The target is a DUF3240 family protein from Pseudomonadota.

Target sequence: MPECQILTLVVPVDVKDDVVDTLIEMEGITGFNLEKIAGFSKEHSRFNLREQVGGYRELYRFEVIHSKKQQPLLLSALRPVCDAPRIRYWITPILEQGHFGEAAQAPSAND

Starting nanobody, numbered sequentially along the chain: QVQLQESGGGLVQPGGSLRLSCAASGTISLIYSVGWYRQAPGKERELVASISRSGRTYYAESVEGRFTISRDNVKNTLYLQMNSLKPEDTAMYYCRDFRTGSWGQGTQVTVSS

Folding the sequences together gives this model.
Amino acid sequence: MPECQILTLVVPVDVKDDVVDTLIEMEGITGFNLEKIAGFSKEHSRFNLREQVGGYRELYRFEVIHSKKQQPLLLSALRPVCDAPRIRYWITPILEQGHFGEAAQAPSAND
Amino acid sequence: QVQLQESGGGLVQPGGSLRLSCAASGTISLIYSVGWYRQAPGKERELVASISRSGRTYYAESVEGRFTISRDNVKNTLYLQMNSLKPEDTAMYYCRDFRTGSWGQGTQVTVSS
Repeated sequence: MPECQILTLVVPVDVKDDVVDTLIEMEGITGFNLEKIAGFSKEHSRFNLREQVGGYRELYRFEVIHSKKQQPLLLSALRPVCDAPRIRYWITPILEQGHFGEAAQAPSAND
Repeated sequence: QVQLQESGGGLVQPGGSLRLSCAASGTISLIYSVGWYRQAPGKERELVASISRSGRTYYAESVEGRFTISRDNVKNTLYLQMNSLKPEDTAMYYCRDFRTGSWGQGTQVTVSS
């Protein structure tokens, strides 16, 4: 049974690059997805000038696939970047994962 | 072979100060994200303070304002300055490299009158 899960976090632009740096440096994190999104909230006091004109927040959504064993280290590494701005995150299980193209032999774990 | 080594622990009175050090050698570099944990008897190991590659810091609520994390990239050494120590700060203190997940061996801090 795979023990992999997805960490999802949504961060403003001023946090985005520090999250990328944190994830890139970690061993065992092979990749992550990053998506620009529009965030809607009743709490306008946190909007910058551009966001105030547009009526939404410019946010970045990260998806980080990781093993359950990696979760404490991953969250700990993100705390310096995410704790002060109180970044919301959630973790969801992966029911099944795989690789299409079963006719091809999977590459070795060696680089 | 030990690649992270803590020092600077000891016995101190309430209100006192200690400075912990964690020296890294071998393949471990403390320029990435790193942190200090502690474990009191009968409790789980908890993150106390950490510092990101960019220099942003995190502190547990129980130590904020009293502890300061810093590092010296030239010496490859992580520090924890602990001021205004309280009996509840008594614990074994560990450093951890978040890139590899490596732990040090720990240094004991005991705060008692």

Every structure and binding outcome here is predicted, and none has been measured.

The mutant R99G, in the binder's CDR3, ranks far worse than its parent, the starting design. R99 rests against target E25, forms a salt bridge with E27 and makes a backbone hydrogen bond with that same residue. With glycine, no reliable complex is predicted. Losing the positive charge and loosening the loop may both contribute.

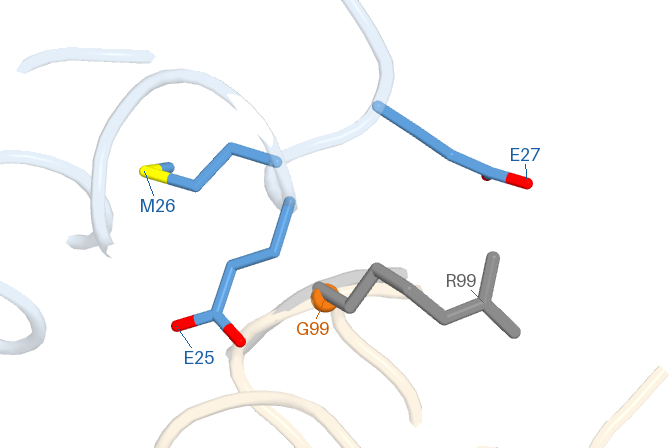
R99G overlaid on the parent's pose near target E25, M26 and E27, with the old side chain in gray, the new one in orange and target residues in blue. Throughout, dashed lines are the polar contacts of just the one model drawn; the text goes by what most predictions agree on, which may be fewer bonds.

R53M, in CDR2, is predicted to be very harmful. The parent's R53 only grazes target E25, yet the methionine mutant has no dependable docking position. So slight a contact does not explain the loss, though a positive charge near this acidic surface may help even at a distance.

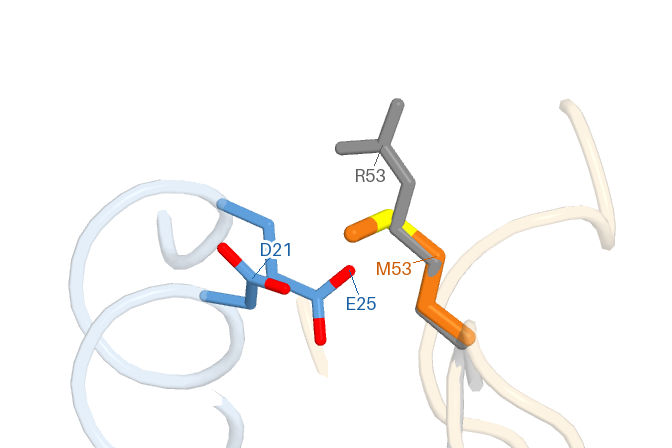
R53M overlaid on the parent's pose, with target D21 and E25.

With R96K in CDR3, computed binding goes down sharply. R96 lies against L73 on a target helix, and the lysine mutant cannot be placed with confidence. Because lysine keeps the charge, the shape of arginine, with its flat guanidinium tip, probably matters here.

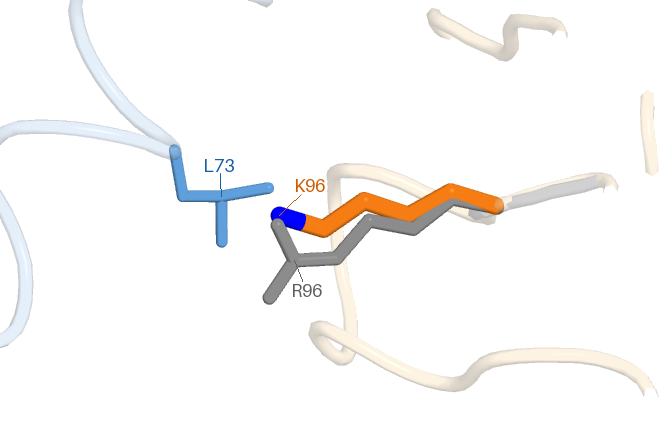
R96K overlaid on the parent's pose beside target L73.

The CDR2 change R56S is predicted to be harmless, ranking about level with the parent. R56 hydrogen-bonds to the backbone of target D14, forms a salt bridge with D18 and leans on D18 and V81. Serine keeps only the V81 contact, and binder L47 also loses its packing against target R79. These interactions look important but appear dispensable, perhaps because exposed polar groups do nearly as well in water. The change is not kept.

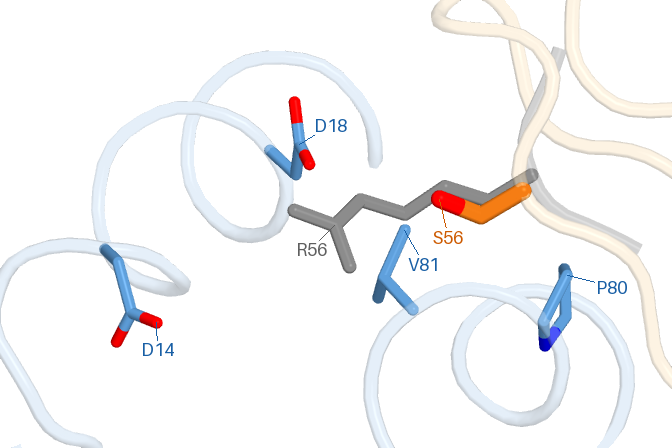
R56S with target D14, D18, P80 and V81.

R99W makes the modelled interaction much weaker. The parent's contacts from R99 to target E25 and E27 give way to an uncertain pose. Tryptophan offers plenty of packing surface but cannot form a salt bridge, so its result and glycine's together suggest that this site needs the charge or reach of arginine.

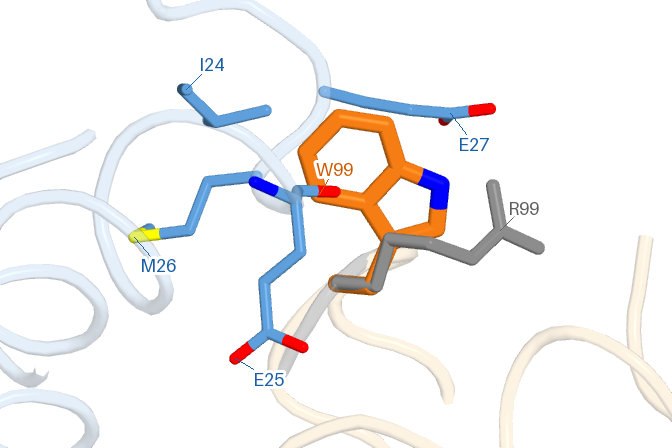
R99W overlaid on the parent's pose, with target I24, E25, M26 and E27.

Computed binding goes down with R96N. Where arginine presses against target L73, the shorter asparagine hardly reaches it, which may account for the decline. Length cannot be the whole story at this position, since the longer lysine fares worse still.

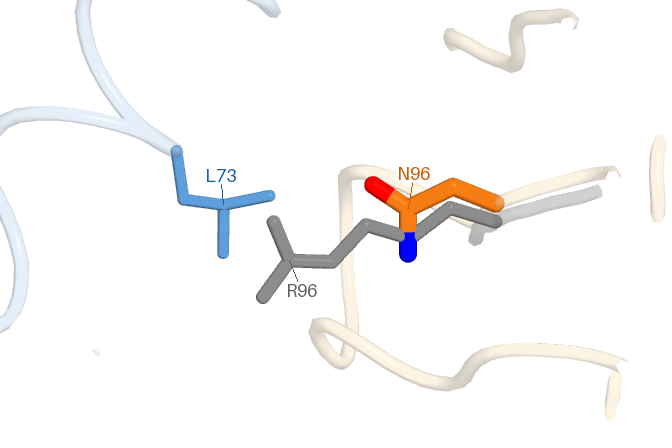
R96N beside target L73.

S50N, in CDR2, ranks far below the parent. S50 just brushes target S76 and P80, and with asparagine the prediction settles on no convincing complex. A light contact need not mean spare room, and the larger amide may crowd the target helix.

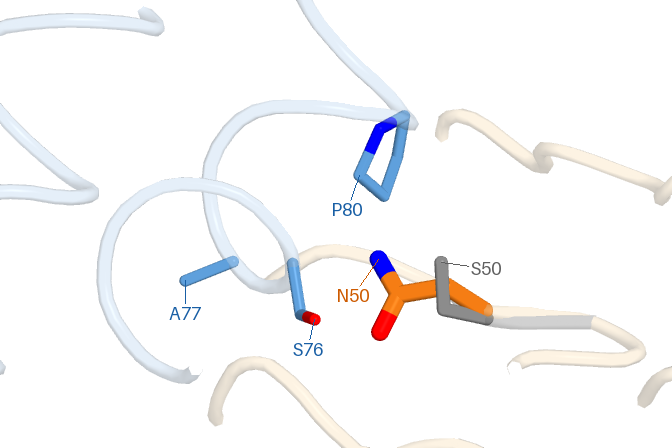
S50N overlaid on the parent's pose, with target S76, A77 and P80.

In CDR1, S33F is predicted to be very harmful. S33 hydrogen-bonds to target E25 through both its backbone and its side chain, whereas the phenylalanine mutant has no trustworthy pose. The ring removes the hydroxyl and adds considerable bulk, and this mutant alone cannot separate those effects.

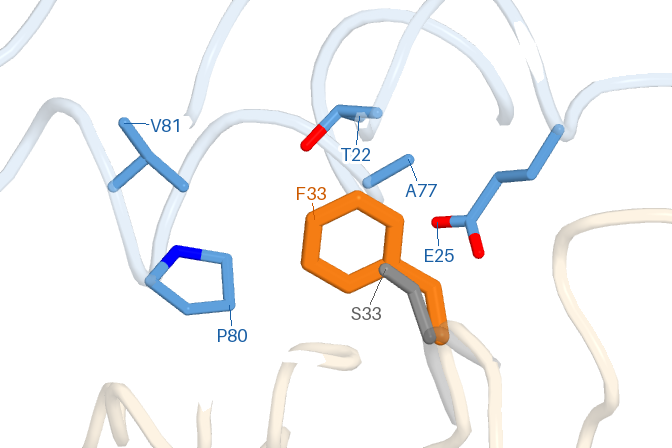
S33F overlaid on the parent's pose, with target T22, E25, A77, P80 and V81.

With S33G, the modelled interaction gets stronger. Serine's hydrogen bonds to target E25 disappear, and glycine touches that residue only lightly, so the contacts do not explain the gain. Taken with phenylalanine, the result suggests that space matters more here than a hydroxyl. The S33G mutant becomes the parent.

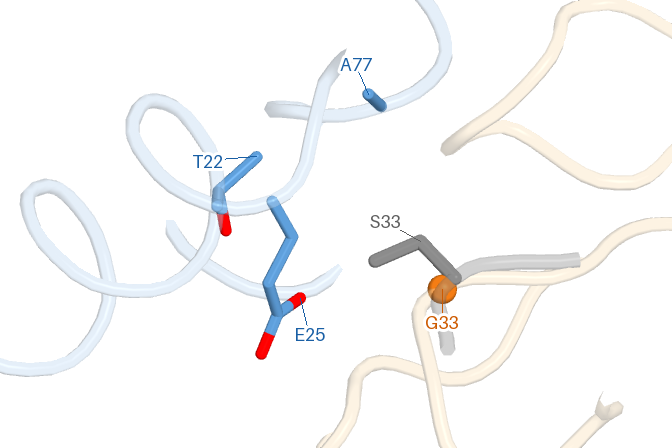
S33G with target T22, E25 and A77.

Adding S50G is predicted to be helpful. In the current parent, S50 sits against target P80. Glycine scarcely touches that proline, and binder S52 loses its packing there too, so fewer contacts again accompany a better rank. Removing the polar side chain may ease the fit against the nonpolar ring, in keeping with asparagine's poor result. The design carrying S33G and S50G is now the parent, and its G33 backbone hydrogen-bonds to target E25.

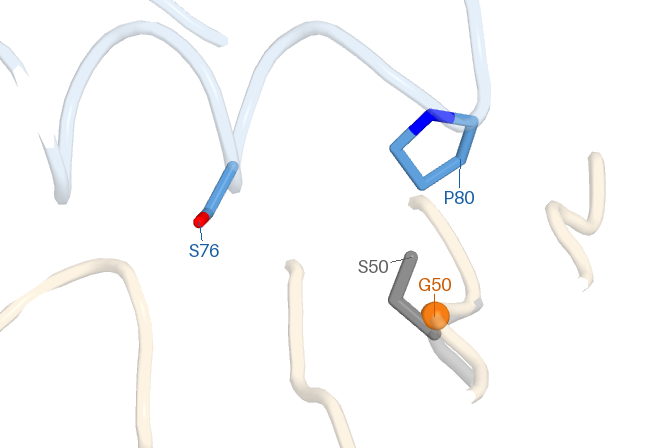
S50G with target S76 and P80.

R99W, made this time on the parent with both glycines, ranks far worse. R99 still packs against target E25 and pairs with E27, and tryptophan again leaves the binding position unresolved. The gains at positions 33 and 50 apparently do not reduce the dependence on this arginine.

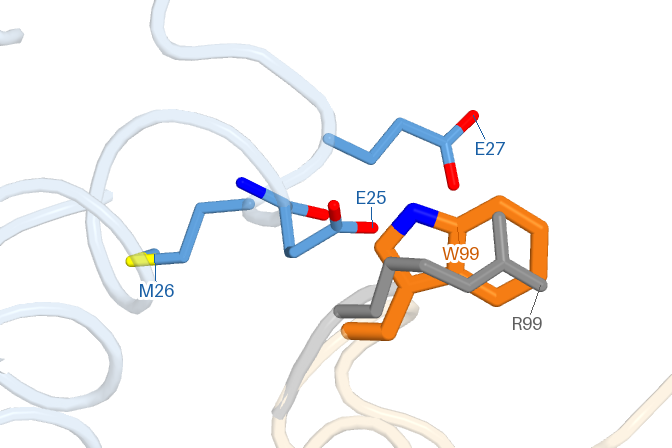
R99W on the updated parent, with target E25, M26 and E27.

The CDR3 change F98L makes the modelled interaction weaker. Leucine meets the same target residues as phenylalanine, namely L73, S76 and A77, but a broad ring may cover this stretch of helix better than a branched chain. Elsewhere, binder R53 gains a salt bridge with target E25 while G33 loses its backbone hydrogen bond to it, so the cause may not be purely local.

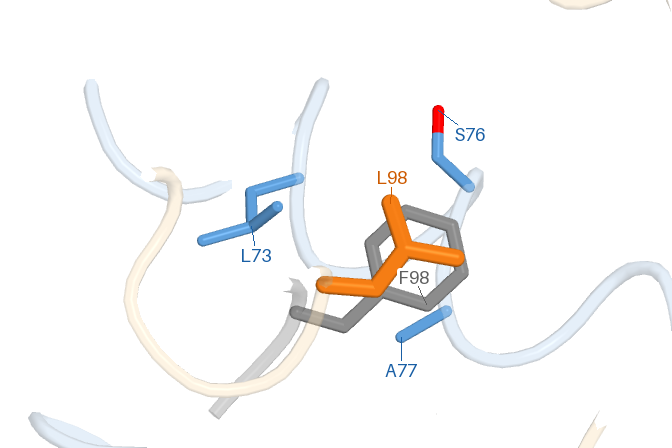
F98L with target L73, S76 and A77.

G50A leaves computed binding essentially unchanged. Alanine packs against target P80, which glycine only skims, and binder S52 regains its contact with that proline. A methyl group seems to fit, suggesting that the trouble with serine and asparagine is their polarity or extra size. The added packing brings no predicted benefit, and the parent keeps G50.

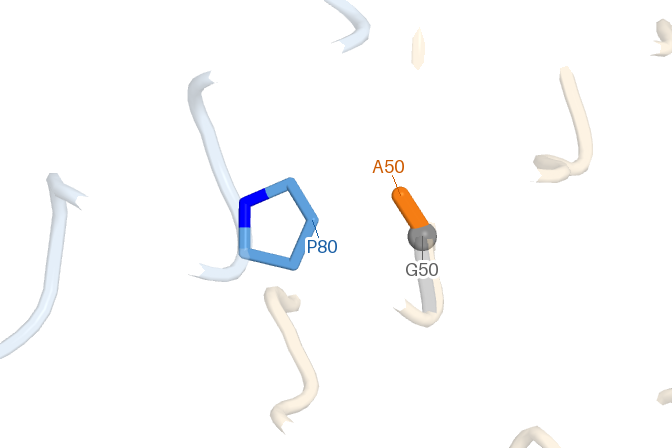
G50A beside target P80.

For T100V in CDR3, computed binding drops steeply. T100 makes only glancing contact with target E27, yet the valine mutant yields no credible complex. The interface contacts do not account for this. Valine is nearly the same shape as threonine, so the missing hydroxyl may matter, perhaps in shaping the loop that carries binder R99.

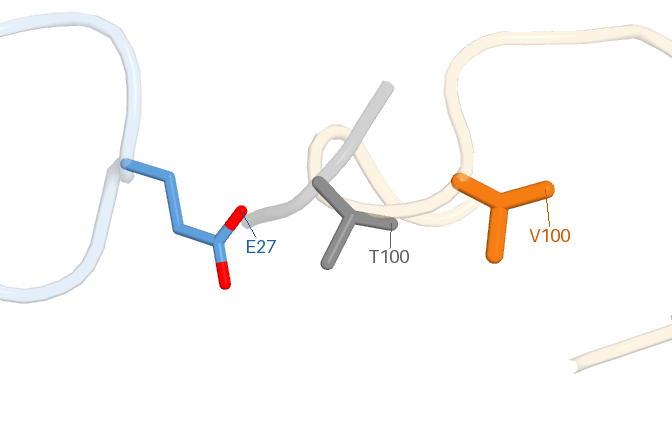
T100V overlaid on the parent's pose beside target E27.

S54F, in CDR2, ranks worse than the parent. Serine hydrogen-bonds to target D18, while phenylalanine lies against D21 instead, a plausibly poor trade on an acidic surface. Binder T100 gains packing on target E27, and E25 again acquires a salt bridge from binder R53 while losing its hydrogen bond from G33.

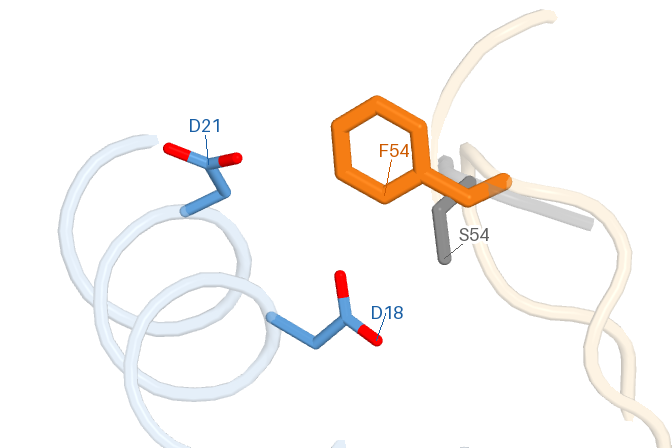
S54F with target D18 and D21.

R96W is predicted to be very harmful. Tryptophan packs against target L73 as arginine does, but binder F98 loses L73 and picks up P80, as if displaced by the bulky ring. The same exchange of R53 for G33 occurs at target E25. That salt bridge appears with F98L, S54F and R96W, all of which rank worse, so it may signal a shifted fit.

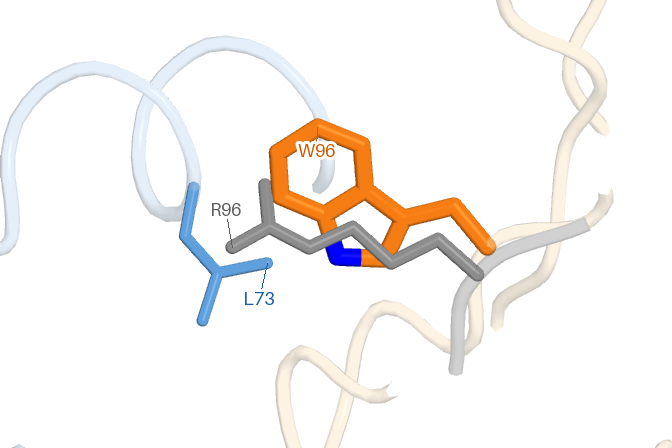
R96W beside target L73.

With S52R in CDR2, the modelled interaction gets much weaker. The parent's S52 lies at the edge of contact with target P80 and V81, and the arginine mutant has no well-defined pose. A long, charged side chain probably finds too little room against these nonpolar residues.

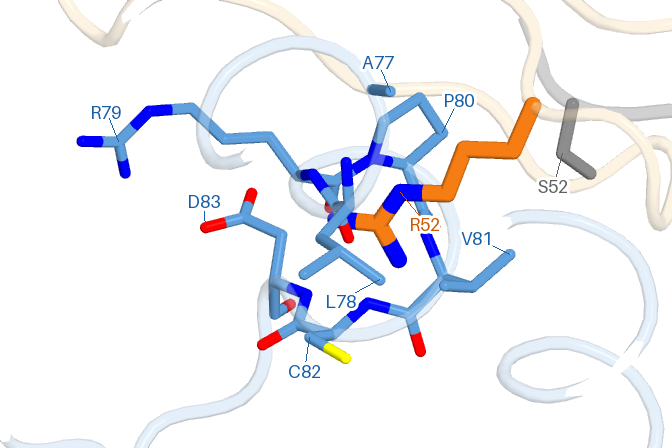
S52R overlaid on the parent's pose, with the target stretch from A77 to D83, including P80 and V81.

The best design overall carries S33G and S50G. It ranks far better than the starting nanobody, and its interface is predicted with confidence.

Final sequence: QVQLQESGGGLVQPGGSLRLSCAASGTISLIYGVGWYRQAPGKERELVAGISRSGRTYYAESVEGRFTISRDNVKNTLYLQMNSLKPEDTAMYYCRDFRTGSWGQGTQVTVSS

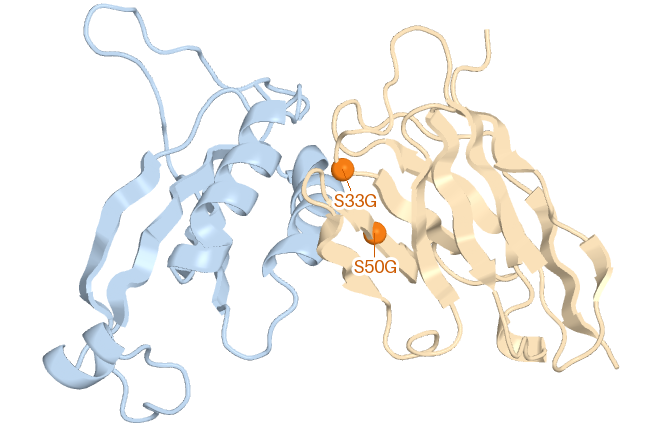
The whole final complex, with the target in pale blue, the binder in pale orange and the changed positions as orange spheres.

The predictions favor a binder that grips the target's acidic E25 and E27 while lying close against the helical surface from L73 to V81. On the acidic side, they favor R99 for its salt bridge to target E27, with T100 beside it and R53 nearby, and a small hydrogen-bonding residue such as S54 facing target D18. On the helical side, they favor the aromatic F98 over target L73, S76 and A77, and arginine at binder position 96, where lysine, asparagine and tryptophan all rank worse.

Binder Y32 on target E25, Y37 and L47 around S76 and R79, and Y58 over R79, P80 and D83 also contribute to the modelled interface, though none is tested by a change. Binder R56 is well connected but can become serine at little predicted cost.

Where the surfaces come close, the predictions favor very small binder side chains: glycine at 33, glycine or alanine at 50, and serine over arginine at 52. They argue against adding bulk at those positions, replacing the arginines at 53 or 99 with uncharged residues, and putting hydrophobic side chains in place of S54 or T100.